# Fitting a small helical binder to octaprenyl diphosphate synthase

A tryptophan is the only aromatic residue in this binding site, which lies on a largely helical stretch of octaprenyl diphosphate synthase from Gammaproteobacteria. Its partner is a 67-residue minibinder with three helices. Every structure and binding outcome here is computed, and none is measured.

Target sequence: MLDYSADGEQLGKNVGDDLNEGKPTLPLLHAMRHGTPEQAQMIRQAIEQGNGRHLLEPVLEAMNACGSLEWTRQRAEEEADKAIAALQVLPDTPWREALIGLAHIAVQRDR

Starting binder: QSEERAKAFLKRLKDFGSMSHAEQVEFARPLLPYALEELGEEYDETIRKVAKPMENLFSVLEDLDSR

Folding the sequences together gives this model.
């Protein structure tokens, strides 16, 4: 169950905006693939039709039950590893160093 | 001039960790063109090999925060 703290309130606003726009974000797609048939249909409808903000609470419950945010966080770590490896081919400039550092910090689990 | 901007960003790195993921992407995305500028245009494949993983990372981070 998602917390109603300040972080949970911001998450709810963000997911609600995505549902309204029909944005197929990774957490939503993950919950659609791994949720119950009812949860999958609900999320599919929101992505295809938009205007799904009224579905926010049951979608957040589906994401929590499926571990969708943790799964997406692991994907971010994987993509950060690929990005850092790719940056190694660039000349050693402050810009490369900045991007490498930012990639590491962005995916730290105990932020 | 470009180098000085990167040094300023590095000095602010501890503040970066407290940013939302959307703010982190907004901060980091403008740096990528400067890092790629050193390669020149004849290195299209190398530029793509760097740009794609970076854009993938930015996209996942934005999905985590949704802004």
């Amino acid at each position: 169950m998602l917390d109603y703290s300040a972080d949970g309130e911001q998450l709810g606003k963000n997911v609600g905006d995505d549902l309204n726009e029909g944005k197929p974000t990774l957490p939503l797609l993950h919950a659609m693939r791994h949720g119950t048939p009812e949860q999958a249909q609900m999320i599919r409808q929101a992505i295809e039709q938009g205007n799904g903000r009224h579905l926010l609470e049951p979608v957040l419950e589906a994401m929590n039950a499926c571990g969708s945010l943790e799964w997406t966080r692991q994907r971010a770590e994987e993509e950060a590893d690929k990005a850092i490896a790719a940056l190694q081919v660039l000349p050693d400039t402050p810009w490369r160093e900045a991007l490498i550092g930012l990639a590491h910090i962005a995916v730290q689990r105990d932020r | 001039q470009s180098e000085e901007r990167a040094k300023a960003f590095l000095k602010r790195l501890k503040d970066f960790g407290s940013m939302s993921h959307a703010e982190q992407v907004e901060f980091a995305r403008p740096l990528l063109p400067y890092a790629l500028e050193e390669l020149g245009e004849e290195y299209d494949e190398t530029i793509r090999k760097v740009a794609k993983p970076m854009e993938n990372l930015f996209s996942v981070l934005e999905d985590l925060d949704s802004r």

The tryptophan is target W95, and the binder's first two helices start out against it. The third runs past target A83 and A76 toward L26. All mutations are in the binder, and each mutant is compared with the template, the best design so far.

## The W95 patch and the third helix

With E3->D/R5->K/L10->D/F16->A introduced, the predicted affinity holds steady. Binder D10 only grazes target E97 and A98, where leucine packed, and A16 loses the phenylalanine's contact with target L102. Binder D3 stays on target P94, while K5 reaches W95, perhaps offsetting the losses. The template is unchanged.

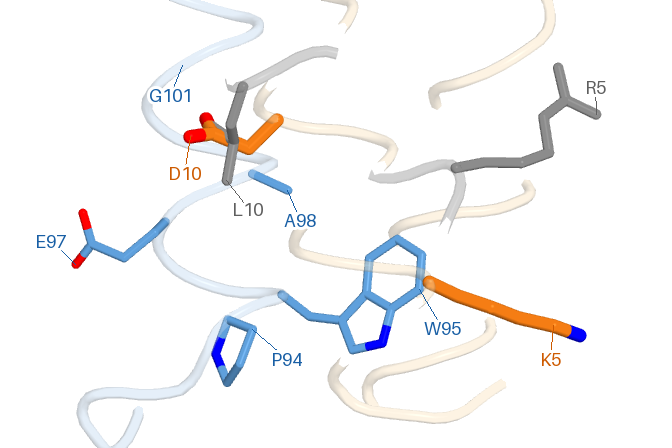
L10->D and R5->K near target P94, W95, E97 and A98, with old side chains gray, new ones orange and target residues blue. In every panel, a dashed line is a polar contact in that particular model; a bond that most other predictions lack is treated as absent in the text.

The P53->H/V60->I mutant, modelled with the target, appears to be a stronger binder. Histidine keeps the proline's contacts with target K82 and A83, gives up A86 and adds a hydrogen bond to E79. Isoleucine brings slightly more nonpolar bulk to the valine's place on target L26, R75 and A76. Either could help, and both enter the template.

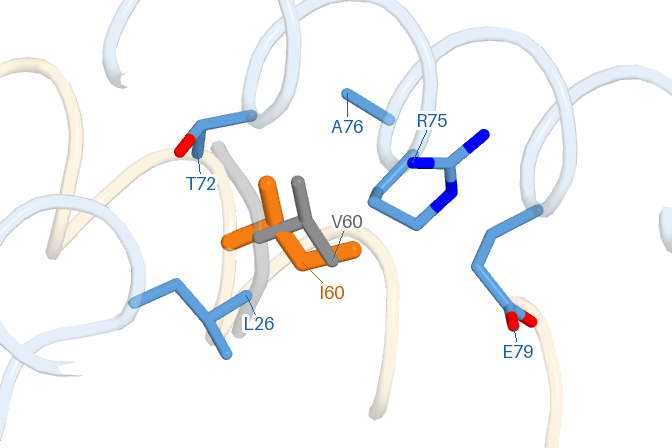
V60->I beside target L26, R75 and A76.

If F9->L/R67->H is introduced, the computed verdict for binding is no change. Leucine loses the phenylalanine's contact with target W95 but still covers A98 and L102, which may be enough. Histidine, like the arginine before it, only brushes target Q10 and N14. Neither mutation is kept.

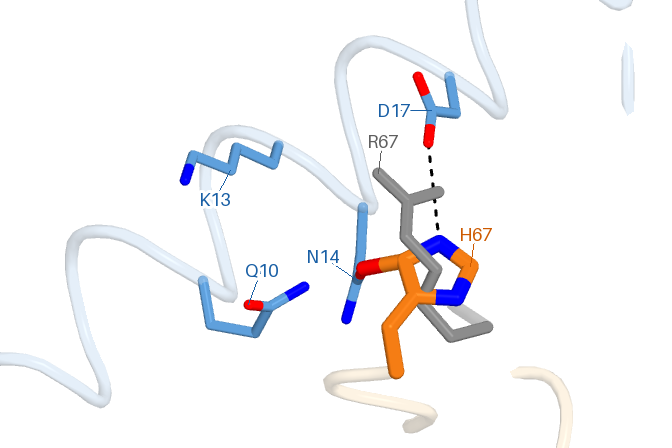
R67->H near target Q10, N14 and D17.

With L10->F/H53->L introduced, the predicted affinity falls. Binder F10 trades target E97 for W95. Binder L53 still rests on target K82 and A83, but its side chain cannot hydrogen-bond to E79. That lost bond is a plausible cause, though the larger residue at position 10 may contribute.

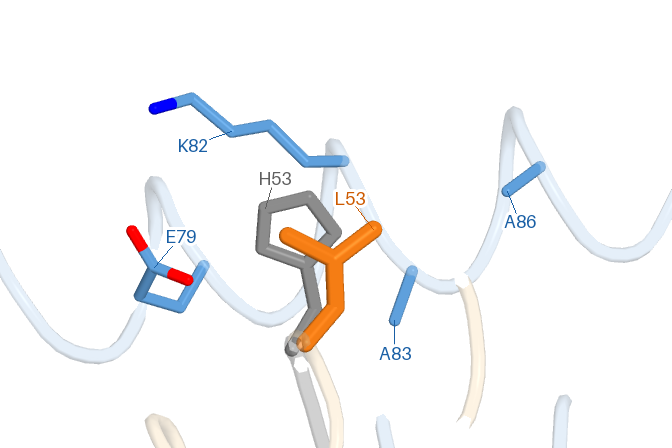
H53->L beside target E79, K82 and A83.

The F16->D/L36->A/L57->A/L64->E mutant looks like a weaker binder in the model. Binder D16 abandons target L102, I105 and A106, and A36 loses a faint contact with L99. Binder A57 is too short to pack against target A76, A80 and A103, while E64 hardly reaches T72 and R73. Removing so much nonpolar surface at once probably explains the drop.

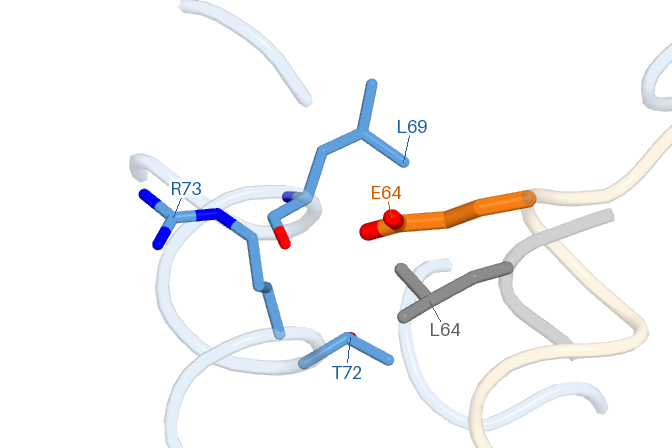
L64->E near target L69, T72 and R73.

If Y43->F/M54->F/I60->L is introduced, predicted binding stays about the same. Binder F43 sits on target L90 and P91 as tyrosine did, and L60 exchanges target L26 for E79. Binder F54 extends beyond target A83 to L87, L99, L102 and A103, while its neighbour L57 loses A103. The extra contacts bring no net gain, so the template stands.

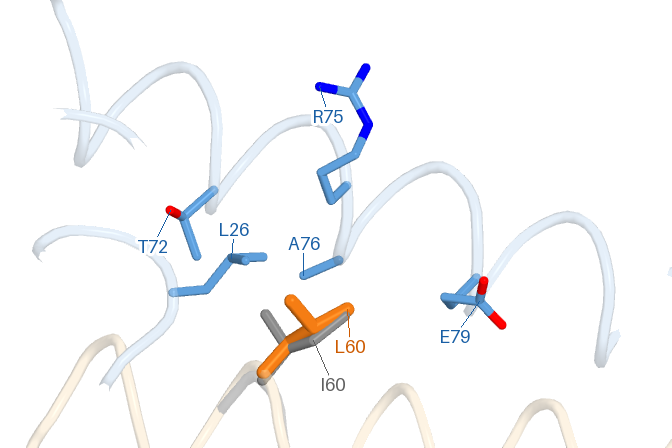
I60->L among target L26, R75, A76 and E79.

With L10->I/R67->N introduced, the computed affinity holds level. Isoleucine meets target P94, E97 and A98 just as leucine did, and asparagine is as loosely engaged as the arginine it replaces. Binder S66 loses a hydrogen bond to target D18 without evident cost. Neither mutation carries forward.

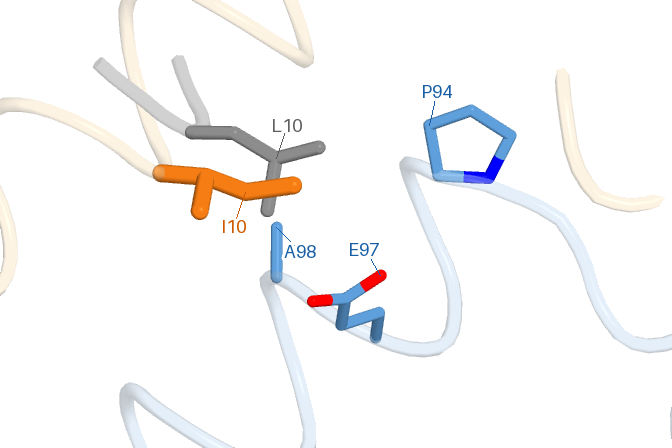
L10->I beside target P94, E97 and A98.

## The surface around A106 and its charged rim

The F16->P/I47->S/L57->M/D65->Y mutant is modelled as a stronger binder. Methionine keeps the leucine's contacts with target A76, A80 and A103 and also reaches A106 and V107. A long, flexible side chain plausibly suits this alanine-rich surface. Binder Y65 packs on target R109, replacing a backbone hydrogen bond to N14, and binder K14 gains a salt bridge with target E97. The gain comes even though binder P16 leaves target L102, I105 and A106, and S47 leaves L90. All four mutations join the template.

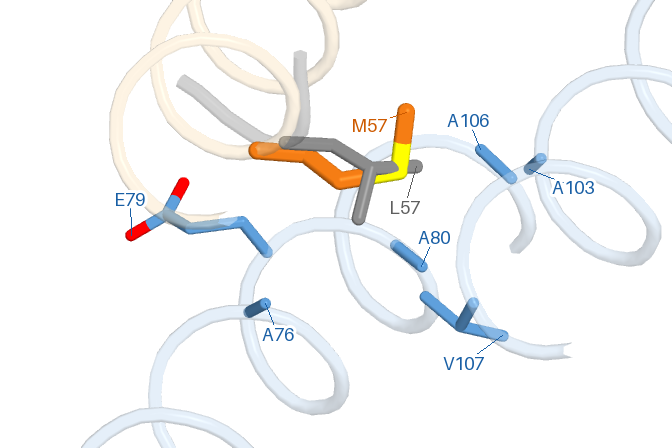
L57->M among target A76, A80, A103, A106 and V107.

If E26->F/V50->A/L61->K is introduced, the predicted verdict is severe impairment. Binder F26 forfeits a salt bridge with target R109, while A50 still touches L87. Binder K61 keeps target A76 but swaps packing on A106 and V107 for a hydrogen bond to the A106 backbone. The broken bridge and a charge on nonpolar surface are both likely costs.

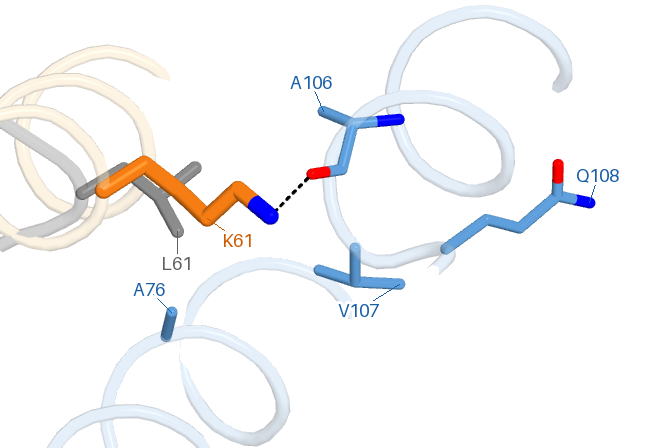
L61->K beside target A76, A106 and V107.

With E38->V/R67->K introduced, the modelled affinity drops. Valine still touches target W95, as glutamate did. In this template binder R67 forms a salt bridge with target D18, despite the like charge of K23 nearby, whereas lysine merely skims D17. Preserving a charge does not guarantee preserving its pairing, which may explain the decline.

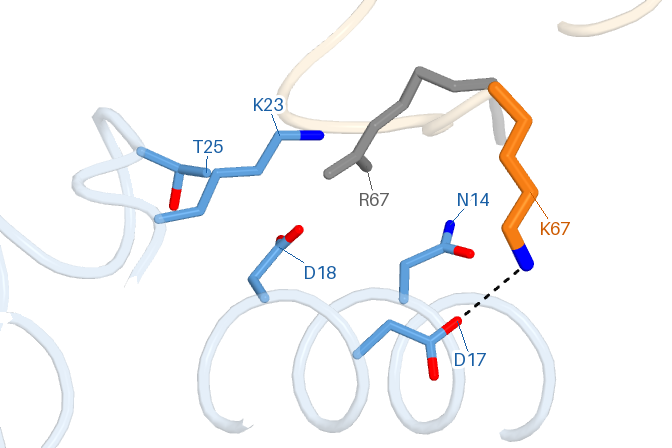
R67->K near target D17, D18 and K23.

The L10->F/L13->E/L39->R/D63->E mutant appears weaker in the modelled complex. Binder E13 loses the leucine's hold on target A98 and L102, and R39 shifts from target L90 to P91. Binder F10 trades target P94 for A98, while E63 keeps the hydrogen bond to the target's L26 backbone but leaves P27. Charging two nonpolar contact positions is a likely liability.

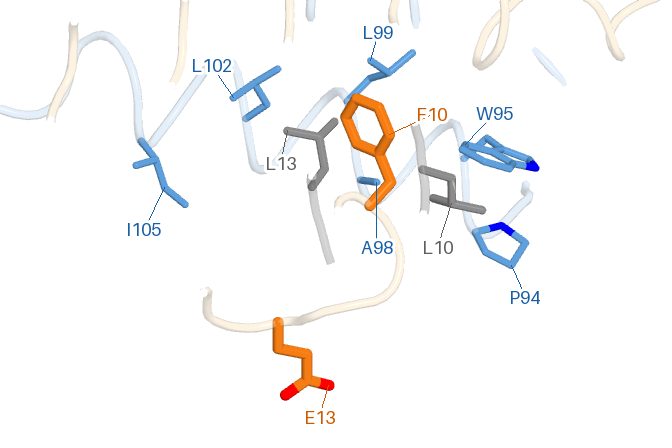
L10->F and L13->E near target P94, W95, A98 and L102.

If L10->I/S20->T/A22->R/L61->Q is introduced, no change in binding is predicted. Binder I10 retains target P94 and W95, while T20 and R22 make little or no contact. Binder Q61 gives up packing on target A106 and V107 for the same backbone hydrogen bond that lysine made. The earlier steep fall therefore probably owes more to the lysine's charge or its companion mutations. The template stays.

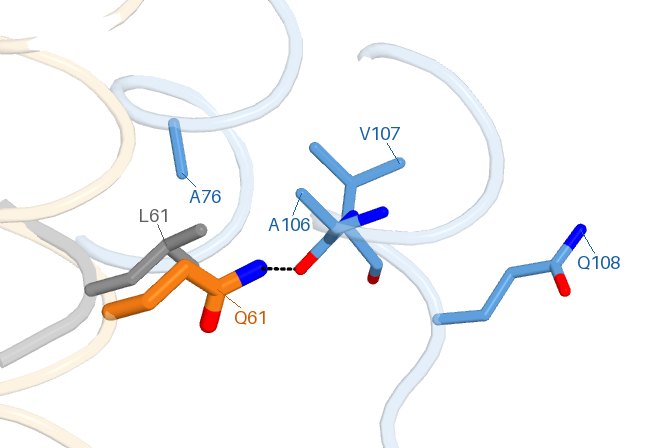
L61->Q beside target A76, A106 and V107.

With Q24->I/L36->N introduced, the predicted affinity declines. Binder position 24 moves from target I105 to R109, and polar N36 loses the leucine's contact with target L99. The binder's first helix also rearranges its contacts, gaining hydrogen bonds to target W95 but losing the salt bridge to E97. Poorer coverage of the nonpolar surface may be responsible.

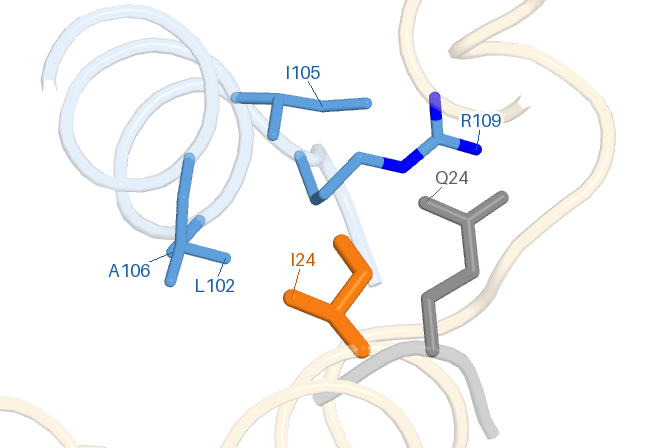
Q24->I near target I105 and R109.

The G17->R/K52->R/L61->M mutant is seemingly a stronger binder in the model. Neither arginine contacts the target steadily. Methionine keeps target A76 and V107 and trades A106 for R109, while binder F58 takes up A106 and binder Y65 gains target R73 and D110. This repacking suggests a role for methionine, although indirect effects of the arginines remain possible. All three enter the template.

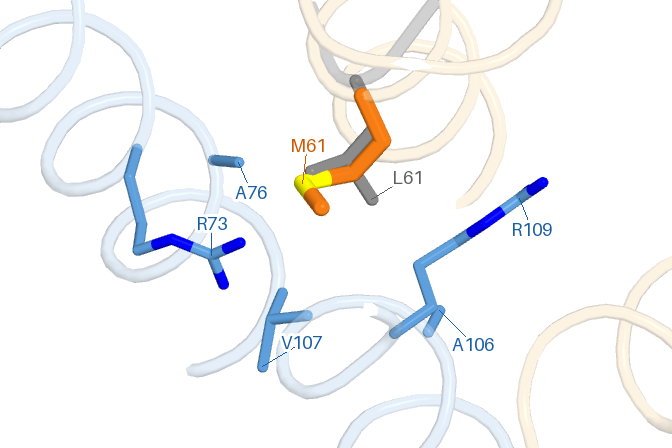
L61->M among target A76, A106, V107 and R109.

## The L99 and L102 surface and its flanks

If F9->Y/M57->T is introduced, the computed verdict is impaired binding. Binder F9 lay across target W95, A98, L99 and L102, but tyrosine scarcely touches even L102, perhaps because its hydroxyl suits this greasy patch poorly. Threonine hydrogen-bonds to the target's A80 backbone but loses the methionine's packing on A80, A103, A106 and V107. One new bond apparently cannot repay these losses.

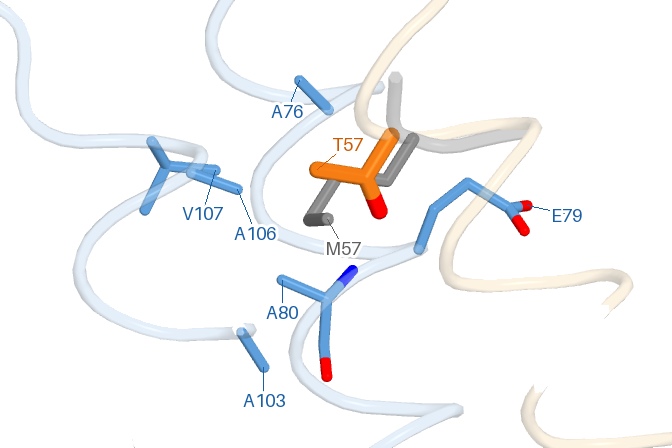
M57->T near target A80, A103, A106 and V107.

With L32->F/E38->D/M54->V introduced, the predicted affinity falls sharply. Binder F32 remains as marginal as the leucine, and the shorter D38 no longer reaches target W95. Binder V54 loses target L102 and A103 and only grazes A83. Since a mutant carrying phenylalanine at 54 held level, valine may simply be too short.

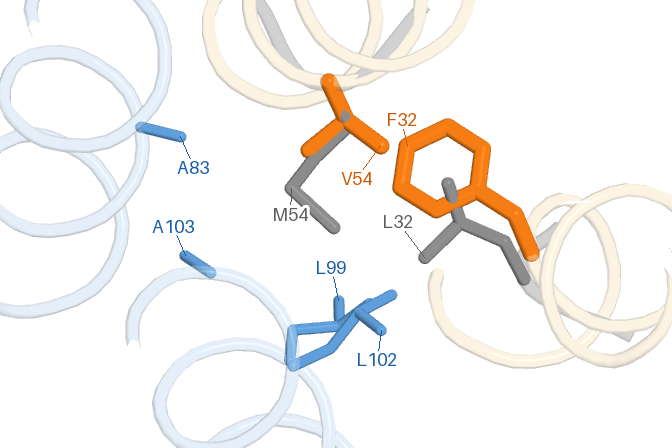
M54->V and L32->F near target A83, L99, L102 and A103.

The S2->A/L10->I/E38->D mutant is modelled as a weaker binder. Binder position 2 makes no steady contact either way, I10 trades target W95 for A98, and D38 again falls short of W95. Isoleucine at 10 appeared in two mutants that held level, so the aspartate is the likelier cause.

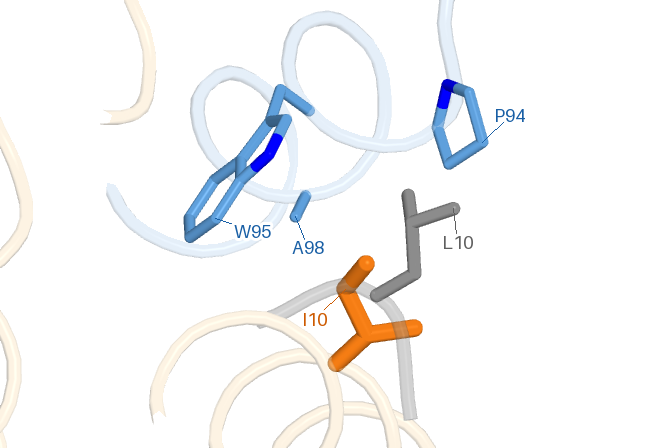
L10->I beside target P94, W95 and A98.

## What the site asks of a binder

The best design carries F16->P/G17->R/I47->S/K52->R/P53->H/L57->M/V60->I/L61->M/D65->Y. Its modelled interface is confident, and it is predicted to bind far better than the starting design.

Final binder: QSEERAKAFLKRLKDPRSMSHAEQVEFARPLLPYALEELGEEYDETSRKVARHMENMFSIMEDLYSR

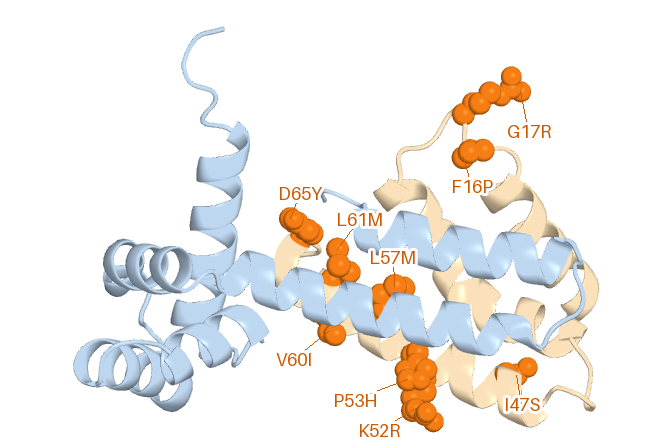
The final complex, with the target pale blue, the binder pale orange and side chains that differ from the start as orange spheres.

Every mutant combines several mutations, so individual preferences are inferences. The predictions favor long nonpolar side chains at binder positions 54, 57 and 61, with methionines spanning target A76, A80, A83, A103 and V107. They also favor nonpolar binder residues at 9, 13, 36 and 39 over target W95, A98, L99, L102 and L90, and at 60 and 64 near target L26 and T72.

At the rim, the predictions favor binder H53 hydrogen-bonding to target E79, R67 pairing with target D18, and E26 as a possible partner for target R109. Binder E38 has the length to reach target W95, and Y65 lies against target R73 and D110.

They argue against short side chains at binder positions 38, 54 and 57, a hydroxyl on the ring at 9, and charges at 13, 39, 61 or 64. Bulk alone is not rewarded either: phenylalanine at 54 comes with no predicted gain, and at 10 it appears only in mutants predicted to bind more weakly.